# An antibody Fv against ribosome modulation factor

The starting design was an antibody Fv sitting on a mostly helical face of ribosome modulation factor from Saccharophagus degradans. All structures and binding outcomes were computed predictions, not measurements.

Target: MKRQKRDHTSRAFTRGYQAGVEGRSRSLCPHSTGEIKQSWLTGWREGREDHWNGFNTLAQVQRISNIS

Starting design: VH: QVQLQQSGPRLVRPSQTLSLTCAISGDSVSRTYVAWSWIRQSPSRGLEWLGRTIYDSRWRNEYAVSVKSRITVNPDTSRNQFTLQLNSVTPEDTALYYCARRDDRSETHAFDYWGQGTLVTVSS VL: QSALTQPASVSGSPGQSITISCTGTSSDVEDYDFLTWYQQHPDKAPKVLLYYVSERASGVSSRFSGSKSGNTASLTISGLQAEDQADYHCSSRASSGRFVFGGGTKLTVL

Predicted structure:
């Protein structure tokens, strides 16, 4: 079974998700361009919606962190 | 292709309950992270979001403050549809009613599929 | 409570640029991060035009652009065409996550 390394896009998603769950602005994205920026913004979008919908954000973040 | 097909009465008397149905094809009402929503439109108020139901482990509902005491949105997984129930209607509830989908995992996070609309008149 | 405010109507001639404003209070929007524009032709449901202030939905012409300044978002249509004649609605999220819509703007192409 092939092991995947954790990469910058996976970390960016998780940091974006945490920012979104905490209600922080999209403008706080530390990335200016590229796939890493889009990953952060995607995480942020999902975090905002999960917060408003009352979804279990800790379990979802841990599941994402355990992808390997 | 996702399609939303509305049905329900077009004339409702004051104090009665307005009931509308939105049948879904090309998607599932129980798909996680998808909000199934009702929005109405009138000349005096424009578009007005009324509420939605969404599934994650359980059904979760949110409603507009203006109608919260009178509204229920119910999913029906067996028929792959969802309904609007608005109690104690008045002529102020006369509007064109839409059902709409919002996928919280989509790029836009916007209402991307809409029903055809049902013009409901509340009049005695 | 408050809503998003749009002009009731705007007009322009083919080839011109026009701008439609959408103004709210801070209590109505969460820093405009979720500001969305819908286009609605007569007898049709609204259709997503822009999201997150300025991102174009798939298939939307680059003639449509969006921006914001303070609590006002703007939709700009350059190179106005007859097919642009429609109603335009802005939408955003209240801090509770509930959706709010502007009153709509009727664009007439002269």
């Amino acid at each position: 079974m092939k092991r995947q390394k954790r990469d910058h896009t996976s970390r960016a998603f998780t940091r974006g998700y945490q920012a979104g769950v905490e209600g922080r602005s999209r403008s706080l994205c530390p990335h200016s361009t590229g796939e890493i920026k889009q990953s952060w913004l995607t995480g942020w979008r999902e975090g905002r919606e999960d917060h408003w919908n009352g979804f279990n954000t800790l379990a979802q973040v841990q599941r994402i962190s355990n992808i390997s | 292709q996702v399609q939303l097909q509305q049905s329900g009465p077009r004339l409702v008397r004051p104090s009665q309950t307005l009931s509308l149905t939105c049948a879904i094809s090309g998607d599932s009402v129980s798909r996680t992270y998808v909000a199934w929503s009702w929005i109405r439109q009138s000349p005096s108020r424009g578009l007005e979001w009324l509420g939605r139901t969404i599934y994650d482990s359980r059904w979760r509902n949110e409603y507009a403050v203006s109608v919260k005491s009178r509204i229920t949105v119910n999913p029906d997984t067996s028929r792959n549809q969802f309904t609007l129930q608005l109690n104690s209607v008045t002529p102020e509830d006369t509007a064109l009613y839409y059902c709409a989908r919002r996928d919280d995992r989509s790029e836009t996070h916007a209402f991307d599929y809409w029903g055809q609309g049902t013009l409901v008149t509340v009049s005695s | 409570q408050s809503a998003l405010t749009q002009p009731a109507s705007v007009s322009g001639s083919p080839g011109q640029s026009i701008t439609i404003s959408c103004t709210g209070t801070s209590s109505d929007v969460e820093d405009y991060d979720f500001l969305t524009w819908y286009q609605q032709h007569p007898d049709k449901a609204p259709k997503v035009l822009l999201y997150y202030v300025s991102e174009r939905a798939s298939g939307v012409s680059s003639r449509f652009s969006g921006s914001k300044s303070g609590n006002t978002a703007s939709l700009t249509i350059s190179g106005l065409q007859a097919e642009d004649q429609a109603d335009y609605h802005c939408s955003s999220r209240a801090s509770s996550g509930r959706f709010v819509f502007g009153g709509g703007t009727k664009l007439t192409v002269l």

H: and L: mark the binder's heavy and light chains, each numbered sequentially; target residues have no prefix.

CDR-H1 and CDR-H2 gathered around F55, while CDR-H3 arginines paired with the acidic E46, E49 and D50. The light chain covered W44 and W52 and met the basic R26, R45 and R48.

## The aromatic patches and their charged surroundings

Candidate 1 was H:Y33L+H:R105H+L:D33S. H:Y33 had touched F55, H:R105 had formed salt bridges with E46 and D50, and L:D33 had rested against R26 and W44. It scored below the starting design. No reliable pose emerged; losing the arginine's charge may have hurt, but that substitution was not isolated.

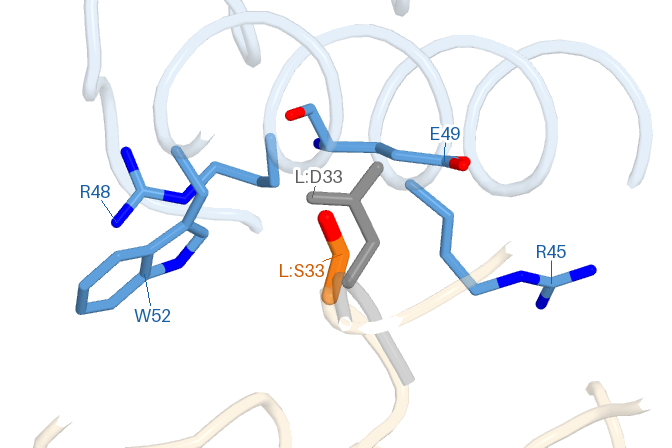
L:D33S near R45, R48, E49 and W52, with the old binder overlaid on the new pose (old side chain gray, new orange, target blue). Dashes in these pictures mark polar contacts in a single prediction; the discussion ignores those that don't recur across predictions.

Candidate 2, L:F34M, replaced a ring lying against W44, R48 and W52. It scored below the start and could not be placed with confidence. Flexible methionine probably suited these flat side chains less well than phenylalanine.

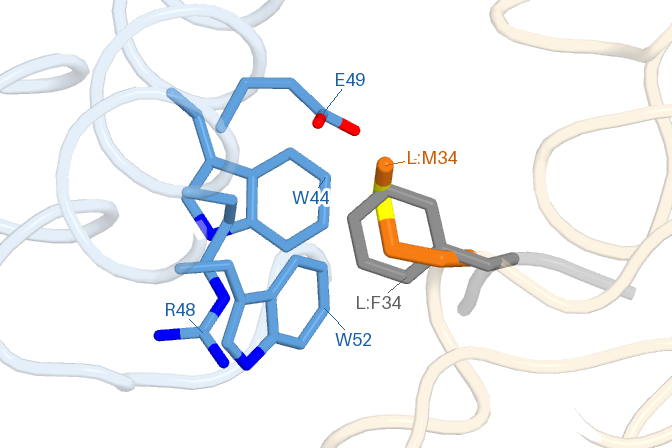
L:F34M beside W44, R48, E49 and W52.

Candidate 3, H:Y33R+H:D56Y+H:E107F, changed two neighbors of F55 and a glutamate that grazed R45. It scored about level with the start. H:R33 paired with D50 and hydrogen-bonded to the E46 backbone, H:Y56 met D50 and F55, and H:F107 stayed peripheral. Losses elsewhere, including the H:R105 salt bridge to E46, may have offset these gains.

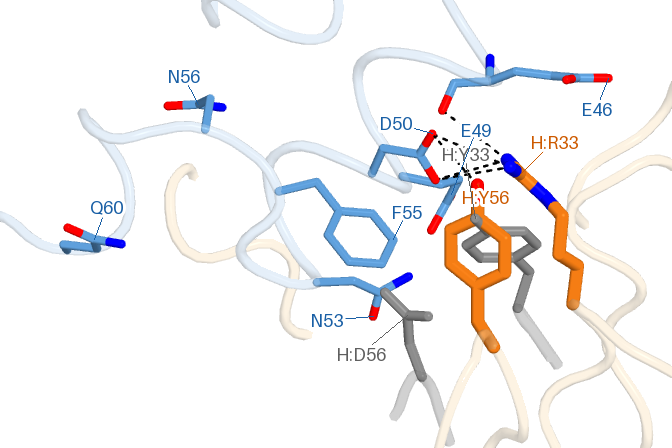
H:D56Y and H:Y33R near E46, D50 and F55.

In candidate 4, H:H109Y enlarged a residue resting on R45. The result scored below the start. With no dependable pose, crowding by the larger ring was only a guess.

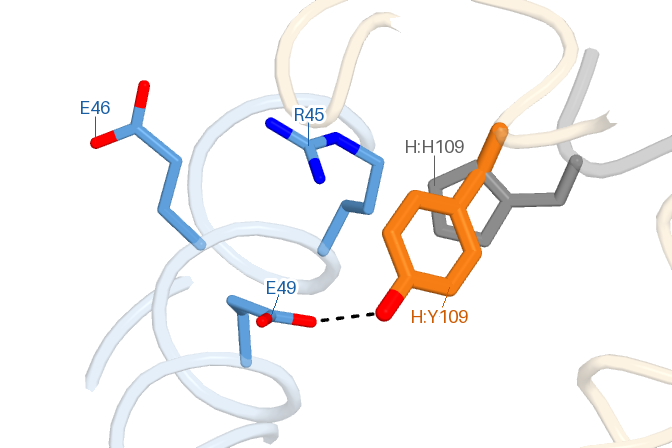
H:H109Y beside R45, E46 and E49.

Candidate 5, H:Y33R+H:D56S+H:E107P, again altered the F55 neighbors and the glutamate near R45. It scored above the start and became the current lead. H:R33 formed a salt bridge with D50, both it and H:S56 touched F55, and H:P107 made no lasting contact. Adding a base and removing acids plausibly suited this acidic stretch, though no single substitution could be credited.

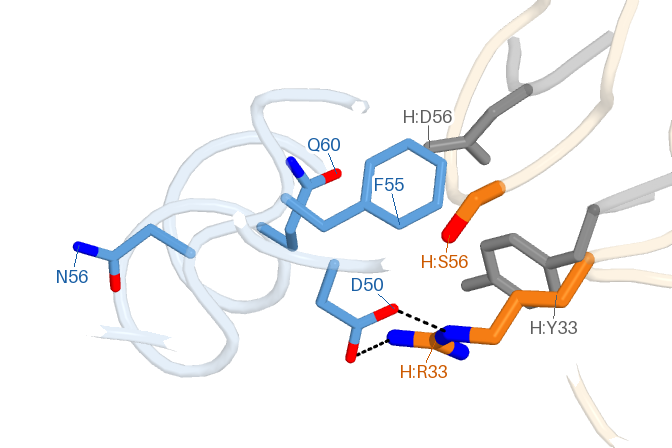
H:Y33R and H:D56S near D50 and F55.

## Around E49 and W52

Candidate 6, H:D104T, replaced an aspartate that hydrogen-bonded to N53 but pressed against the similarly charged E49. It scored above the current lead and was carried forward. Threonine still touched E49, and H:H109 gained a hydrogen bond to that glutamate. Relief of charge repulsion was the likely reason.

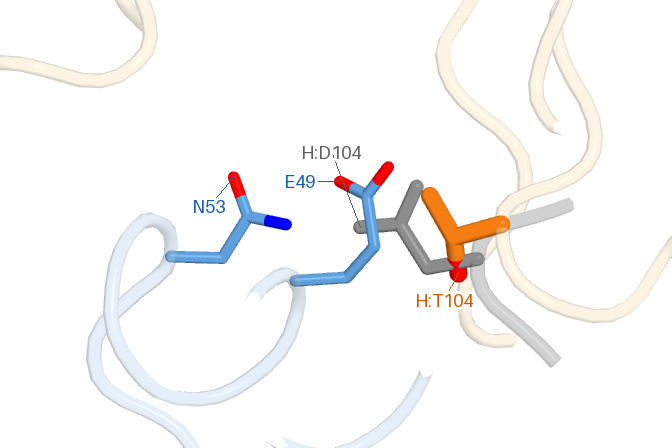
H:D104T beside E49 and N53.

Candidate 7 was H:R60F+L:R93K+L:S96I. H:R60 had touched F55 and hydrogen-bonded to the N53 and G54 backbone, L:R93 had engaged E49 and W52, and L:S96 had brushed W52. It scored slightly below the current lead. The new light-chain residues kept those contacts, but H:F60 retained only F55. The missing backbone bonds may have mattered, as may L:D33's lost salt bridges to R26 and R45.

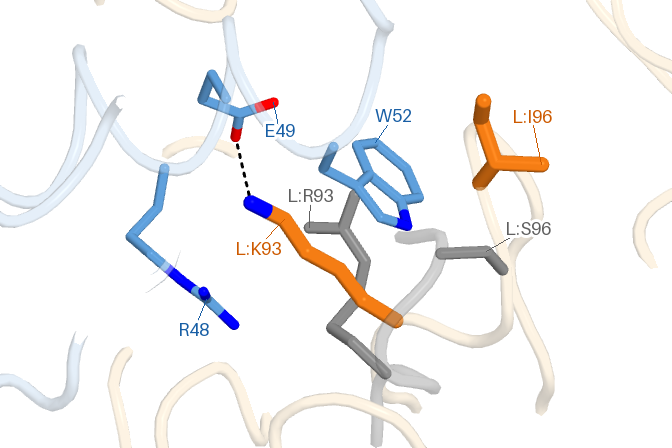
L:R93K and L:S96I near R48, E49 and W52.

Candidate 8, H:I54T+H:H109G+L:E30G, shortened an isoleucine on F55, a histidine against R45, E46 and E49, and a glutamate paired with R48. It scored roughly even with the current lead, which was retained. Those contacts largely vanished and the pose shifted. New hydrogen bonds from the H:S106 and H:P107 backbone to R45 perhaps compensated.

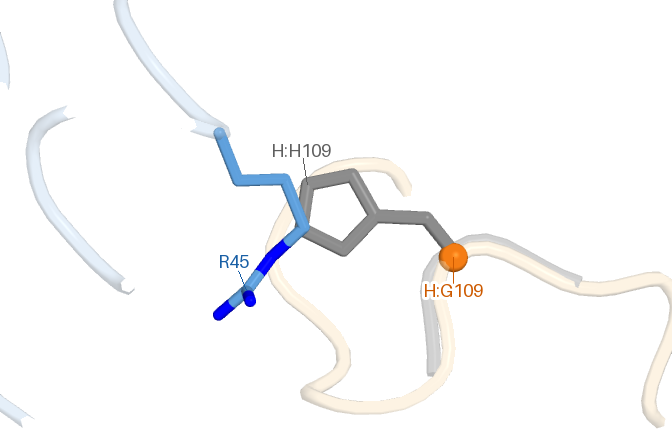
H:H109G beside R45, with the old binder overlaid on the new pose.

Candidate 9 combined H:R33Y+L:A94G+L:S95P. H:R33 had engaged D50 and F55, L:A94 had skimmed W52, and the L:S95 backbone had hydrogen-bonded to W52. It scored on a par with the current lead and was not kept. H:Y33 touched only F55, and both light-chain positions lost contact, while L:E30 gained a hydrogen bond to W52. The H:R33 salt bridge therefore seemed dispensable in this combination.

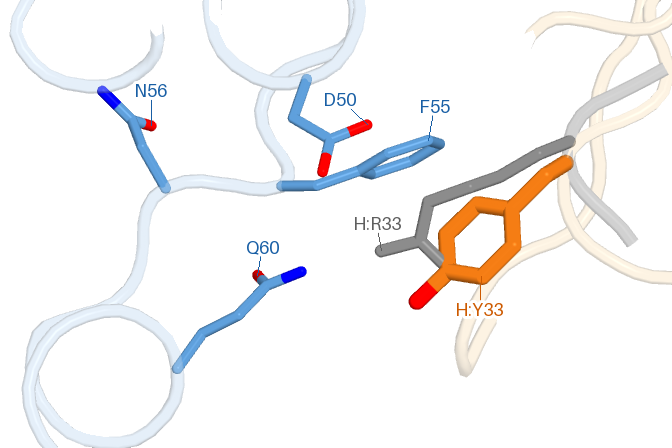
H:R33Y near D50 and F55.

Candidate 10 was H:T104N+L:F34W+L:A94D. H:T104 had rested on E49, L:F34 on W44, R45, R48 and W52, and L:A94 lightly on W52. The set scored below the current lead. Those contacts persisted and tryptophan also reached E49, but H:R105 lost E46. The larger ring or added acid may have unsettled the interface; their effects could not be separated.

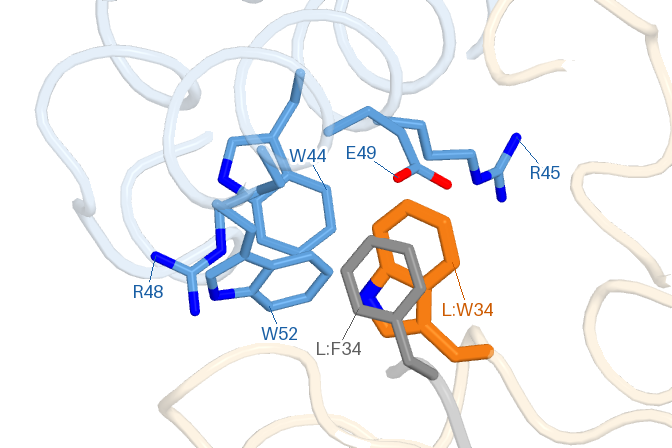
L:F34W among W44, R45, R48, E49 and W52.

## The loops around F55

Candidate 11, H:S56W, replaced a small residue touching F55. It scored below the current lead. Tryptophan reached F55, T57 and Q60, but H:R33 came off F55 and H:H109 lost its packing against E49. Its bulky double ring may have displaced more useful contacts.

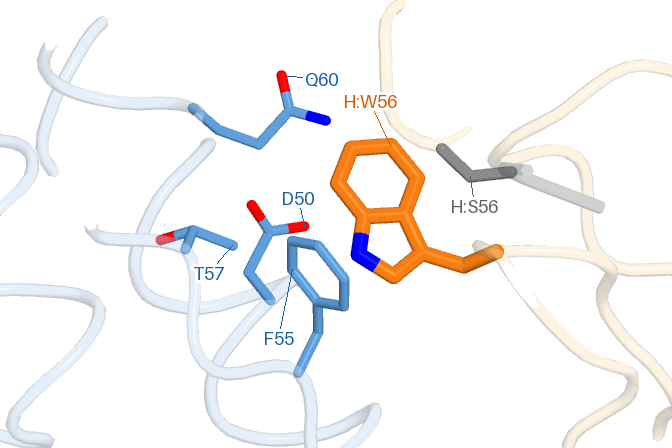
H:S56W near D50, F55, T57 and Q60.

Candidate 12 was H:S56Y+H:R60L+L:D33E. Both heavy-chain residues had touched F55, H:R60 also bonding to the neighboring backbone, while L:D33 had met R26, W44 and R45. It scored about the same as the current lead, which stayed. Tyrosine reached F55 and L58, leucine kept only F55, and glutamate preserved the salt bridges to R26 and R45. Extra packing may have balanced the lost hydrogen bonds.

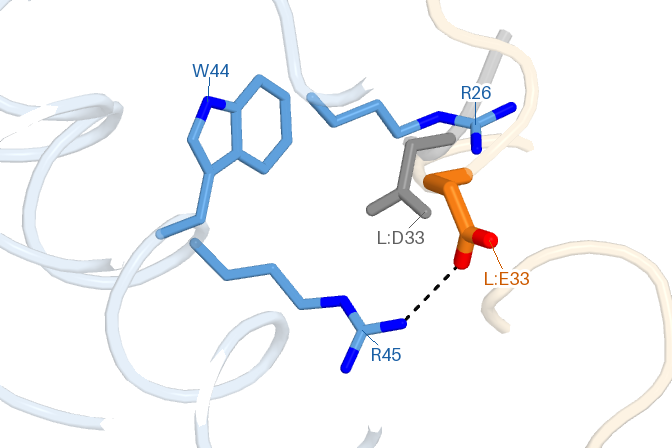
L:D33E beside R26, W44 and R45.

Candidate 13, H:R33Y+H:H109Y+L:S95P, replaced the arginine on D50 and F55, the histidine on R45, E46 and E49, and the serine bonded to W52. It scored below the current lead. In a shifted pose, H:Y33 hydrogen-bonded to D50 and R63, H:Y109 kept R45 and E49, and L:P95 lost contact. H:R60 also lost its backbone bonds. H:H109Y was the likeliest cause, having hurt alone, whereas the other substitutions were tolerated in candidate 9.

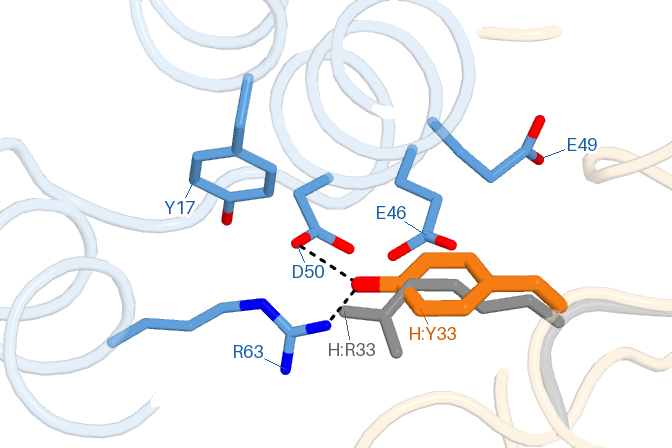
H:R33Y near E46, E49, D50 and R63, with the old binder overlaid on the new pose.

Candidate 14, H:V29I+H:T32S+H:R58T, changed residues with no stable target contact. It scored slightly above the current lead and replaced it. H:T58 just reached F55, the other two stayed clear, and H:R60 settled against G54 while losing its N53 backbone bond. These contacts did not clearly explain the small gain.

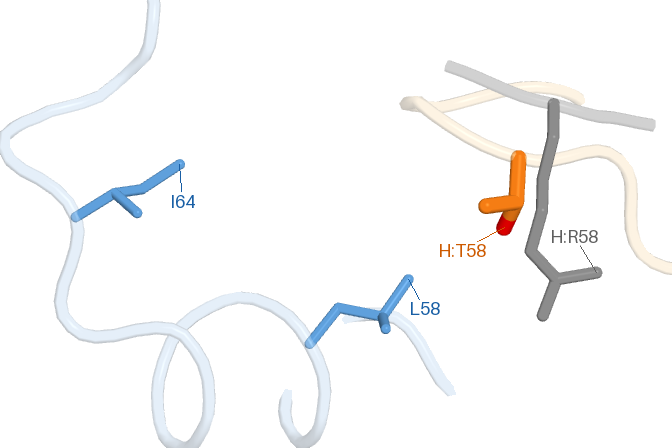
H:R58T near L58 and I64.

## N53 and the tryptophan patch

Candidate 15, H:R52Y, exchanged an arginine hydrogen-bonded to N53. It scored about level with the current lead and was not adopted. Tyrosine kept the bond and also lay against N53, suggesting that hydrogen bonding mattered more here than charge.

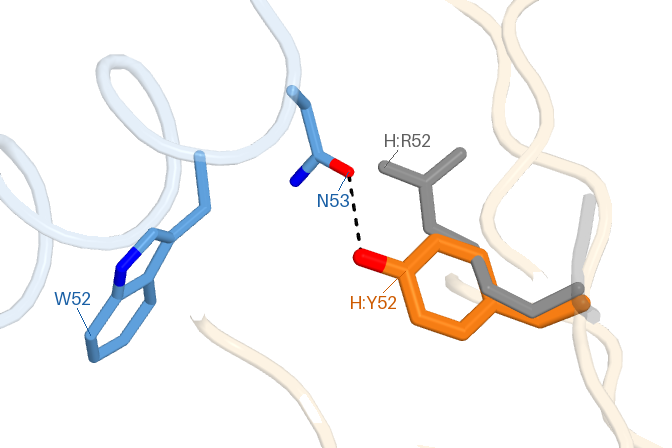
H:R52Y beside W52 and N53.

Candidate 16, L:F34I, removed the ring contacting W44, R45, R48 and W52. It scored below the current lead. Isoleucine retained all but R45, while H:H109 lost its E49 hydrogen bond and L:D31 left W44. As with methionine, an aliphatic side chain seemed a poor replacement for a flat ring.

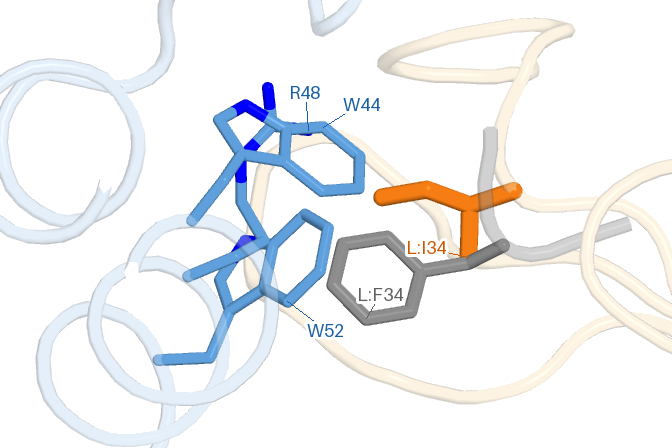
L:F34I among W44, R48 and W52, with the old binder overlaid on the new pose.

## The whole interface

The best design was candidate 14, carrying H:V29I+H:T32S+H:Y33R+H:D56S+H:R58T+H:D104T+H:E107P and an unchanged light chain. It scored far above the start, with moderate confidence in its predicted interface.

Final design: VH: QVQLQQSGPRLVRPSQTLSLTCAISGDSISRSRVAWSWIRQSPSRGLEWLGRTIYSSTWRNEYAVSVKSRITVNPDTSRNQFTLQLNSVTPEDTALYYCARRDTRSPTHAFDYWGQGTLVTVSS VL: QSALTQPASVSGSPGQSITISCTGTSSDVEDYDFLTWYQQHPDKAPKVLLYYVSERASGVSSRFSGSKSGNTASLTISGLQAEDQADYHCSSRASSGRFVFGGGTKLTVL

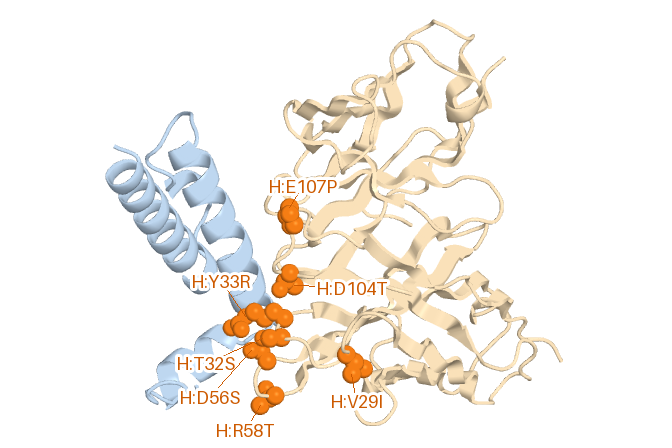
The final complex, with the target pale blue, the binder pale orange and side chains that differ from the start as orange spheres.

Against E46, E49 and D50, the predictions favored a basic surface: H:R102, H:R105 and L:R93, with H:R33 possibly helpful. The clearest single gain came from replacing the acid beside E49 with neutral H:T104. Opposite R26 and R45, either aspartate or glutamate at L:33 supplied complementary charge.

For packing, they favored phenylalanine at L:34 against W44, R45, R48 and W52. H:I54, H:S56 and H:R60 surrounded F55 and tolerated some combined changes, while N53 accepted a hydrogen bond from either arginine or tyrosine at H:52.

The predictions argued against methionine or isoleucine at L:34, tyrosine at H:109 and tryptophan at H:56. Matching charge and shape appeared more useful than simply reaching more of the target.